User: An arginine on one strand of barstar from Microlunatus lies beside a helical surface rich in tryptophan. How does this nanobody meet that site?
Target, possibly one domain of the protein: MSGLRGGVRRVLGPAEEVGALLAEDGWDVGLVPRAGDDAALWDGLTSALALPGWFGRNLDALEEALHDLERPTALVVAAWWAYATARPDRWASLLELLTGRSAEEPPLLVVLAD
Starting nanobody: QVKLEESGGGLVQAGGSLRLSCAASGRTSSILDMGWFRQTPGKERELVAAIDLTSGSTHYADSVKGRFTISRDNAKSTVYLQMNSLKPEDTAVYYCAALLVDSLGFYWGPGTQVTVSS

The two are predicted to dock like this:
Amino acid sequence: MSGLRGGVRRVLGPAEEVGALLAEDGWDVGLVPRAGDDAALWDGLTSALALPGWFGRNLDALEEALHDLERPTALVVAAWWAYATARPDRWASLLELLTGRSAEEPPLLVVLAD
Amino acid sequence: QVKLEESGGGLVQAGGSLRLSCAASGRTSSILDMGWFRQTPGKERELVAAIDLTSGSTHYADSVKGRFTISRDNAKSTVYLQMNSLKPEDTAVYYCAALLVDSLGFYWGPGTQVTVSS
């Protein structure tokens, strides 16, 4: 057993520093930059997870992409409160999806950073 | 472990004013920000105004700038929304929201109806 464990947690600290530490611990790290609207959120998720250009940019497509992860993956969300404020109901739905996936294998760790 | 309770909603004619209050109880020392969102049927909640309880810094949606003012009374763990020059498009359920130091999202009040008649 690798000892890497999934979950969703909040950290105080810059996303880049957190990501670097997670990479040293063996995670495949994706950084989602500050997102103030849906376009920025989906651009960030697409980049962080290296998704193809035809990715559907919706929660169902994301759930399928997360199911297909092959390695322990850490998703570091910078300035998470920006999207949560802009789209609080959509944030709640995204968080529910990520929380559900974080309990599955291979491990997904979601870090909500400054 | 925070409870939010809105008051002050009601019916008002266009051009009128209302003042909403939101009292927080429970673990109020952990609250970083408070604010107001609103929702009309069939639409998602949208930010109206927010205030950082430590610095006093405020933020407003463009649609309410110059007409609405958010303020706080930290001793009472209460925030207020003064709504002036009300328009029919301000009609909505107004929700108080709080962001705590350890939360992954907002805590919400039950909401208060504001209705602006033409």

Reply: The structures and binding outcomes here all come from computational prediction, not from measurement. Numbering runs sequentially along each chain, with no antibody scheme.

The arginine is barstar's Arg10, which forms backbone hydrogen bonds with Leu100, Val101 and Ser103 of the nanobody's CDR3 loop. In the same loop, Leu99 rests against the target's Trp80, Leu104 against Val8, Leu95 and Leu112, and Phe106 against Ala84 and Thr85. The nanobody's framework covers Thr85 and Pro88 and makes salt bridges to Asp89 and Arg90. This is the working design until a variant improves on it.

User: What does L99W do in CDR3?

Reply: Predicted affinity falls sharply. Leu99 lies against barstar's Trp80, whereas the tryptophan variant has no reliable placement on the target. The larger ring may not fit the space that leucine occupies.

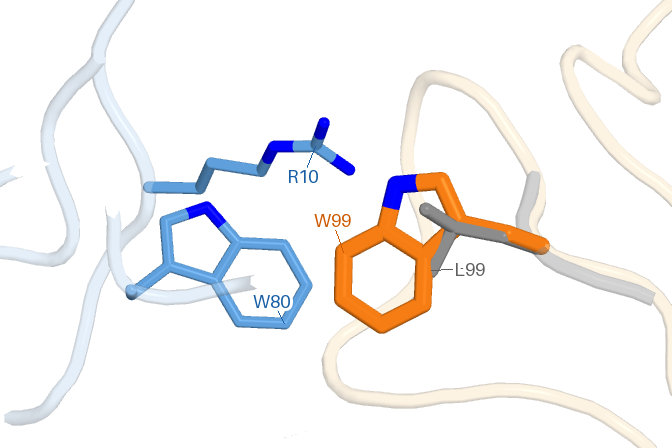
L99W laid onto the earlier pose near Arg10 and Trp80, with the old side chain gray, the new one orange and target residues blue. Dashes in these pictures mark polar contacts in a single prediction; the discussion ignores those that don't recur across predictions.

User: And S103M, further along the loop?

Reply: It is predicted to bind worse. Ser103 makes a backbone hydrogen bond with the target's Arg10. Methionine could in principle keep it, but the modelled complex becomes uncertain, perhaps because the longer side chain disturbs the loop.

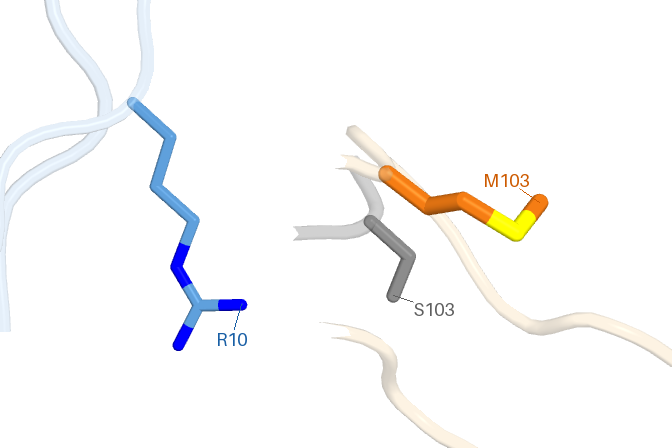
S103M beside barstar's Arg10.

User: V101L adds just one carbon. What happens?

Reply: The substitution is predicted to destabilize the complex greatly. Val101 also bonds to barstar's Arg10 through its backbone, and with leucine no dependable binding arrangement emerges. Valine branches close to the backbone and favors an extended chain, which may matter here.

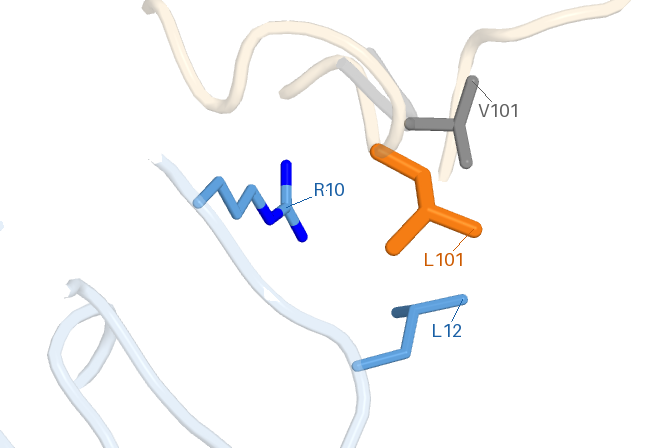
L101 from V101L laid onto the earlier pose, near barstar's Arg10 and Leu12.

User: What about D102G?

Reply: Predicted affinity falls. The nanobody's Asp102 only grazes the target's Arg10, yet with glycine the pose is uncertain. Losing a negative charge near arginine or loosening the loop could each be responsible.

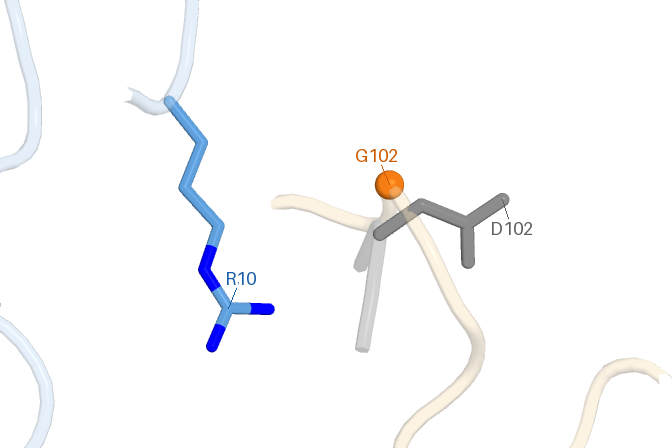
D102G with barstar's Arg10.

User: How does F106W fare?

Reply: It is predicted to bind far better and becomes the working design. Phe106, in CDR3, lies against barstar's Ala84 and Thr85. Tryptophan keeps the contact with Thr85 and adds a hydrogen bond to it. Its indole ring offers both a broad face and an NH donor, which probably suits threonine's mix of methyl and hydroxyl groups.

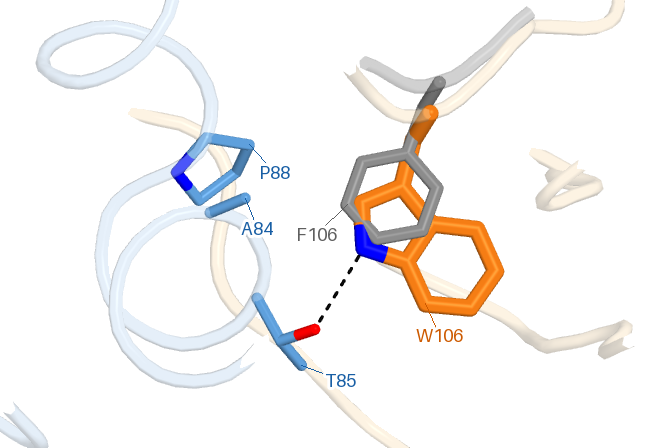
F106W among barstar's Ala84, Thr85 and Pro88.

User: With Trp106 in place, what does V101D do?

Reply: Predicted affinity drops steeply. An acid might be expected to pair with the target's Arg10, but Asp101 merely brushes it, and valine's backbone hydrogen bond is gone. The short side chain apparently brings a charge without reaching a useful position.

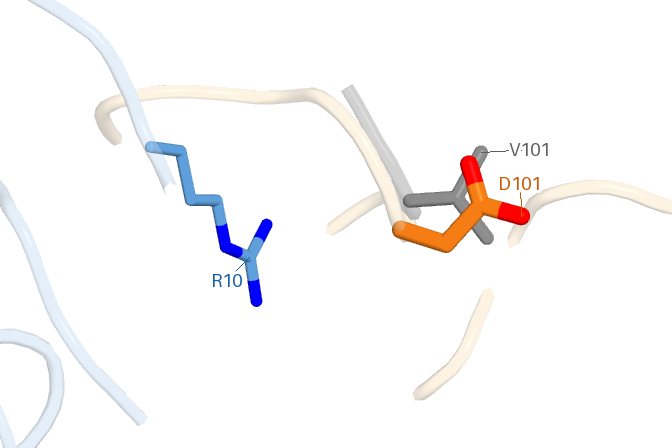
V101D next to barstar's Arg10.

User: And G105E?

Reply: This variant is predicted to bind much worse. Gly105 in CDR3 makes only light contact with barstar's Trp80 and Trp91, and with glutamate the nanobody finds no well-defined position. A charge is probably costly in such nonpolar surroundings.

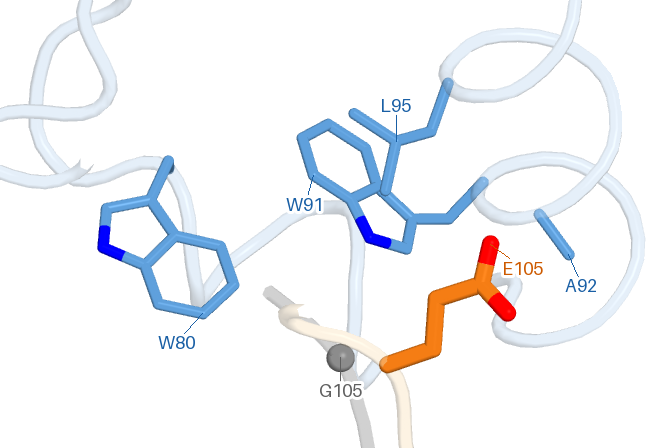
G105E with barstar's Trp80, Trp91, Ala92 and Leu95.

User: What follows from D102Y?

Reply: A large fall in predicted affinity. Aspartate's faint contact with the target's Arg10 gives way to an unreliable pose. Since both glycine and tyrosine do worse, Asp102 may contribute through its charge or by shaping the loop, though its contacts do not settle the matter.

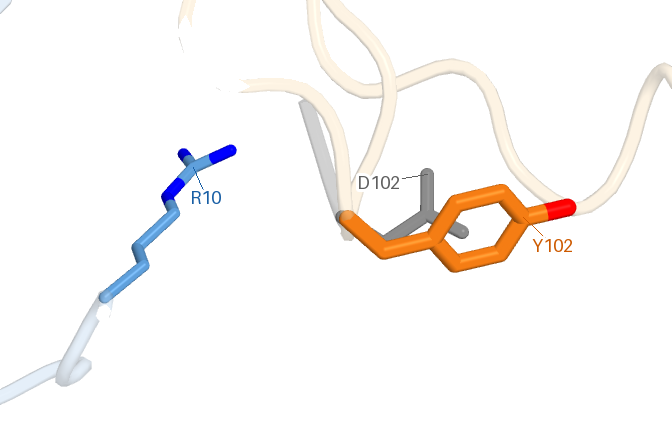
D102Y beside barstar's Arg10.

User: How about S103V?

Reply: Predicted affinity is essentially unchanged, so serine stays. Val103 gives up the backbone hydrogen bond to barstar's Arg10 and just skims Leu95. The nanobody's Leu100 also loses its bond to Arg10, and Leu104 leaves Leu95, while Leu32 in CDR1 settles against Arg10. These changes may roughly cancel.

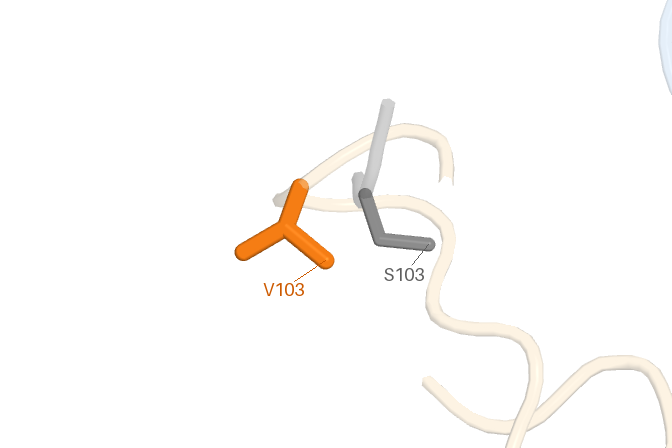
S103V, with the old binder laid onto the new pose and no target residue close enough to draw.

User: What does G105L do?

Reply: It is predicted to stabilize the complex, and joins F106W in the working design. Where glycine hardly reaches the target, leucine nestles against Ala92 and Leu95. Given the result with glutamate, this space seems to favor nonpolar bulk.

Other contacts rearrange too. The nanobody's Leu32 now meets Arg10 and Trp80, and Val101 leans on Arg10. Backbone hydrogen bonds disappear from its Leu100 and Ser103 to Arg10, and from its Arg45 to Asp89. The new nonpolar contacts plausibly outweigh those losses.

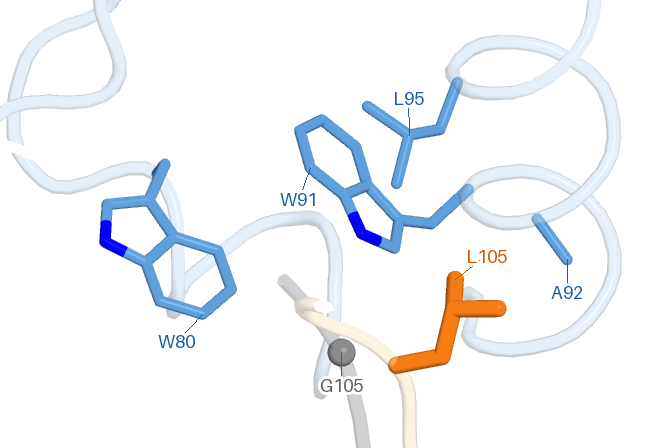
G105L among barstar's Trp80, Trp91, Ala92 and Leu95.

User: Over in CDR2, what is the effect of H59T?

Reply: Predicted affinity falls a long way. His59 only brushes barstar's Trp81, and threonine makes no lasting contact. The pose shifts, and the nanobody's Trp106 loses its hydrogen bond to Thr85. Its Glu44 also moves away from the like-charged Asp89, but any relief seems insufficient. Histidine may help set the docking angle.

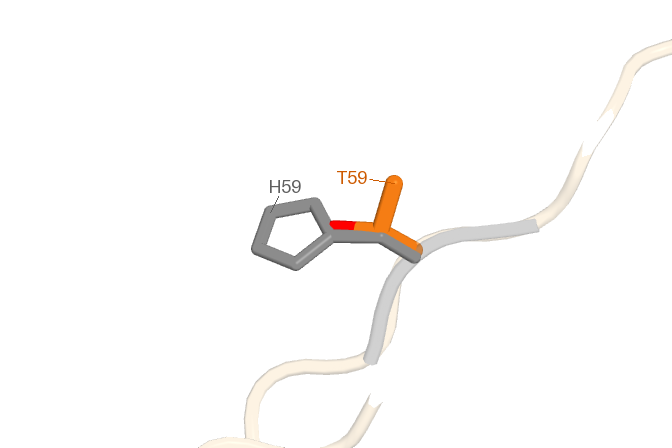
H59T, with the old binder laid onto the new pose and no target residue near enough to show.

User: L104I swaps one isomer for another. How does it do?

Reply: It is predicted to bind worse. In the working design, Leu104 lies against barstar's Arg10, Trp80 and Leu112, with a backbone hydrogen bond to Trp91. Isoleucine keeps that bond and Leu112, but exchanges Arg10 and Trp80 for Leu95. Backbone bonds form from the nanobody's Arg45, Leu100 and Val101, while Leu32 and Val101 lose their packing. Side-chain shape appears to count for more than those bonds.

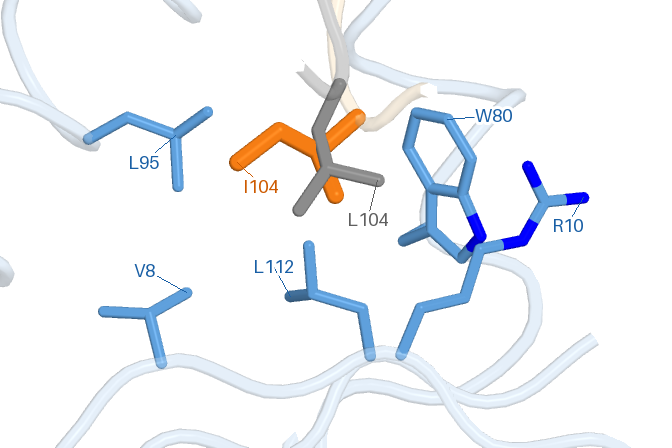
L104I with barstar's Val8, Arg10, Trp80, Leu95 and Leu112.

User: And S103Y?

Reply: Predicted affinity falls. Ser103 now only skims the target's Leu95, and tyrosine does the same, while the nanobody's Glu44 leaves the vicinity of Asp89. These contacts do not explain the loss, although the results with methionine and valine also suggest that compact residues suit this position.

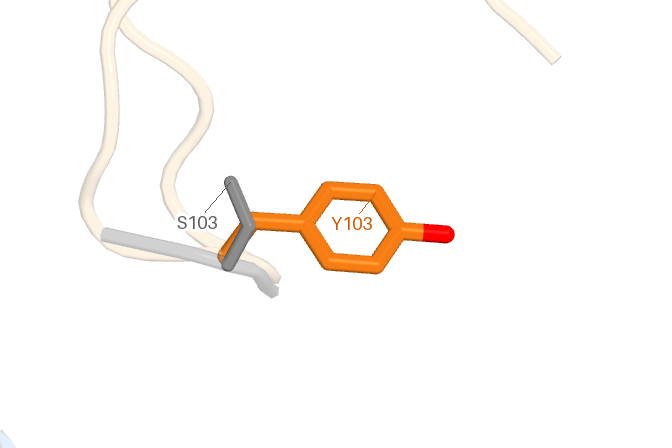
S103Y, with no target residue close enough to draw.

User: What happens with L53W in CDR2?

Reply: The complex is predicted to be about as stable as before, and leucine is retained. Neither side chain makes a persistent contact with barstar, so the added ring presumably has nothing to engage.

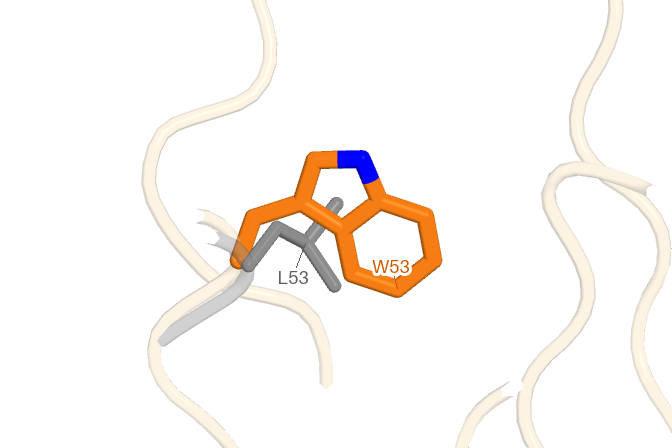
L53W, with no target residue within drawing range.

User: What about V101E?

Reply: Predicted affinity holds about level, so the working design keeps valine. Glutamate replaces valine's packing against barstar's Arg10 with a salt bridge, and the nanobody's Glu44 gains one with Arg87. The extra reach may explain why glutamate is tolerated and aspartate is not, though the two are modelled in different backgrounds. Exposed salt bridges often yield little, because both charges must shed water.

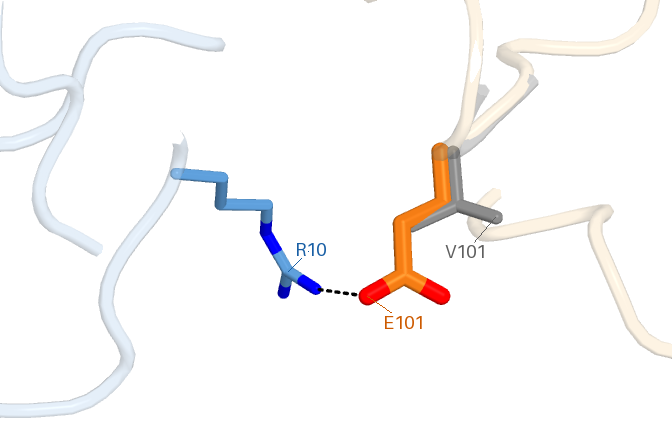
V101E beside barstar's Arg10.

User: How does L104A compare?

Reply: It is predicted to destabilize the complex severely. Alanine retains the backbone hydrogen bond to barstar's Trp91 and the contact with Trp80, but no longer reaches Arg10 or Leu112. The nanobody's Leu32 also loses Arg10 and Trp80. As with isoleucine, backbone bonds from Arg45, Leu100 and Val101 appear without making up the loss, which suggests that leucine's filling of this pocket matters more.

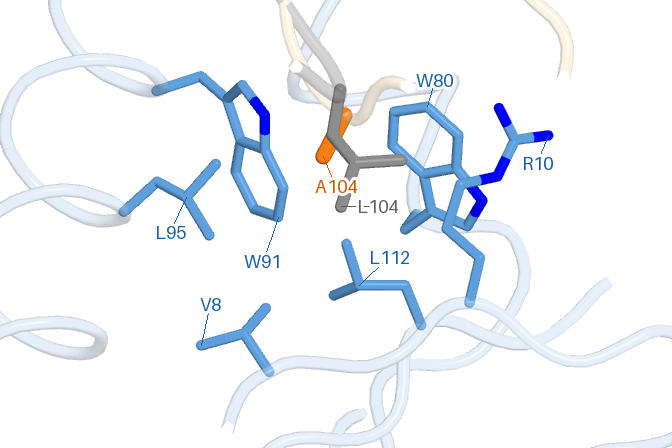
L104A with barstar's Val8, Arg10, Trp80, Trp91, Leu95 and Leu112.

User: And W106Y?

Reply: The variant is predicted to bind much worse. Trp106 rests on the target's Thr85 and hydrogen-bonds to it and to the backbone of Ala84, whereas tyrosine leaves the pose in doubt. Tyrosine can donate a hydrogen bond too, but from the tip of a smaller ring, so the geometry probably differs too much.

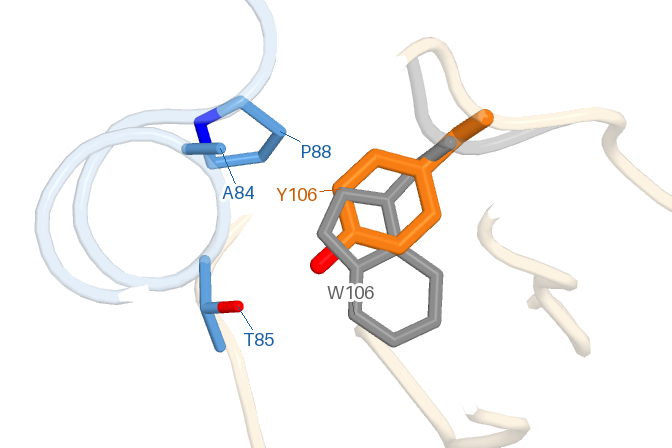
W106Y laid onto the earlier pose, with barstar's Ala84, Thr85 and Pro88.

User: What does L99G do?

Reply: Predicted affinity drops heavily. Glycine removes the side chain that meets barstar's Trp80 and makes the loop more flexible, and no reliable complex emerges. Together with the tryptophan result, this points to a need for medium size.

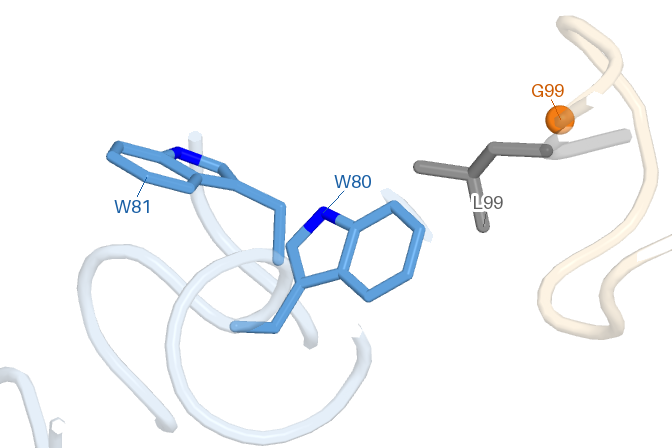
L99G laid onto the earlier pose, near barstar's Trp80 and Trp81.

User: And V101F?

Reply: It is predicted to bind far worse. Valine sits snugly against the target's Arg10, but phenylalanine hardly meets it. The nanobody's Glu44 again moves away from Asp89, with no evident benefit. Aromatic rings can stack on arginine, but this one seems unable to lie in a suitable orientation.

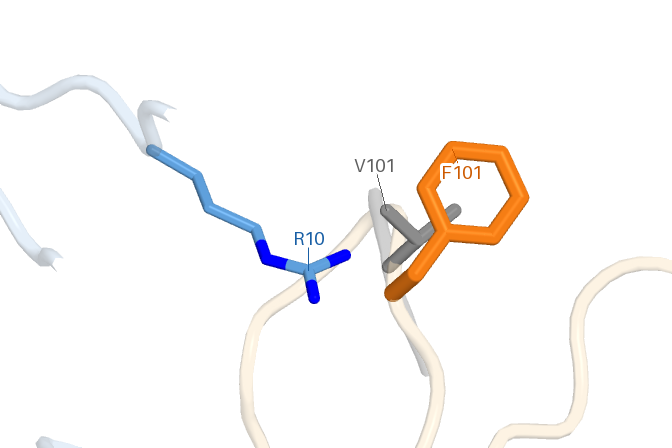
V101F next to barstar's Arg10.

User: Which design comes out best overall?

Reply: The one carrying G105L+F106W, which has a confidently modelled interface and is predicted to bind far better than the start.
Final nanobody: QVKLEESGGGLVQAGGSLRLSCAASGRTSSILDMGWFRQTPGKERELVAAIDLTSGSTHYADSVKGRFTISRDNAKSTVYLQMNSLKPEDTAVYYCAALLVDSLLWYWGPGTQVTVSS

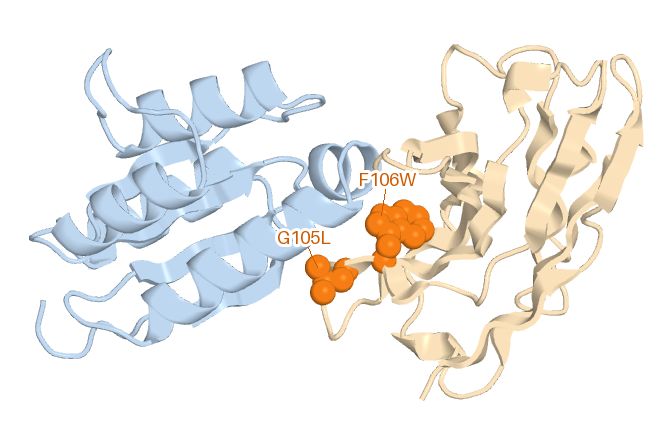
The whole final complex, with barstar pale blue, the nanobody pale orange and the side chains changed by G105L+F106W as orange spheres.

User: So what does this target want from a binder?

Reply: The predictions favor a CDR3 that fits closely against barstar's nonpolar surface. They favor leucine at nanobody position 99 against Trp80, at 104 among Arg10, Trp80 and Leu112, and at 105 against Ala92 and Leu95. At 106 they favor tryptophan, which both covers Thr85 and hydrogen-bonds to Thr85 and Ala84. Beside Arg10, valine and glutamate do about equally well at 101, with aspartate preferred at 102 and a compact residue at 103.

Outside that loop, His59 seems worth keeping despite its slight contact. Leu32 meets the target's Arg10 and Trp80, while Phe37, Leu47 and Trp108 cover the Thr85 and Pro88 patch. Glu44 and Arg45 pair with Arg90 and Asp89 respectively. These supporting positions are not varied, so their importance is only inferred.

The predictions argue against much larger or smaller residues at 99, shortening or rebranching Leu104, an acid at 105 and a smaller ring at 106. They also disfavor leucine, aspartate or phenylalanine at 101, and bulk at 102 or 103. Extra backbone hydrogen bonds do not appear to compensate for a poorer side-chain fit.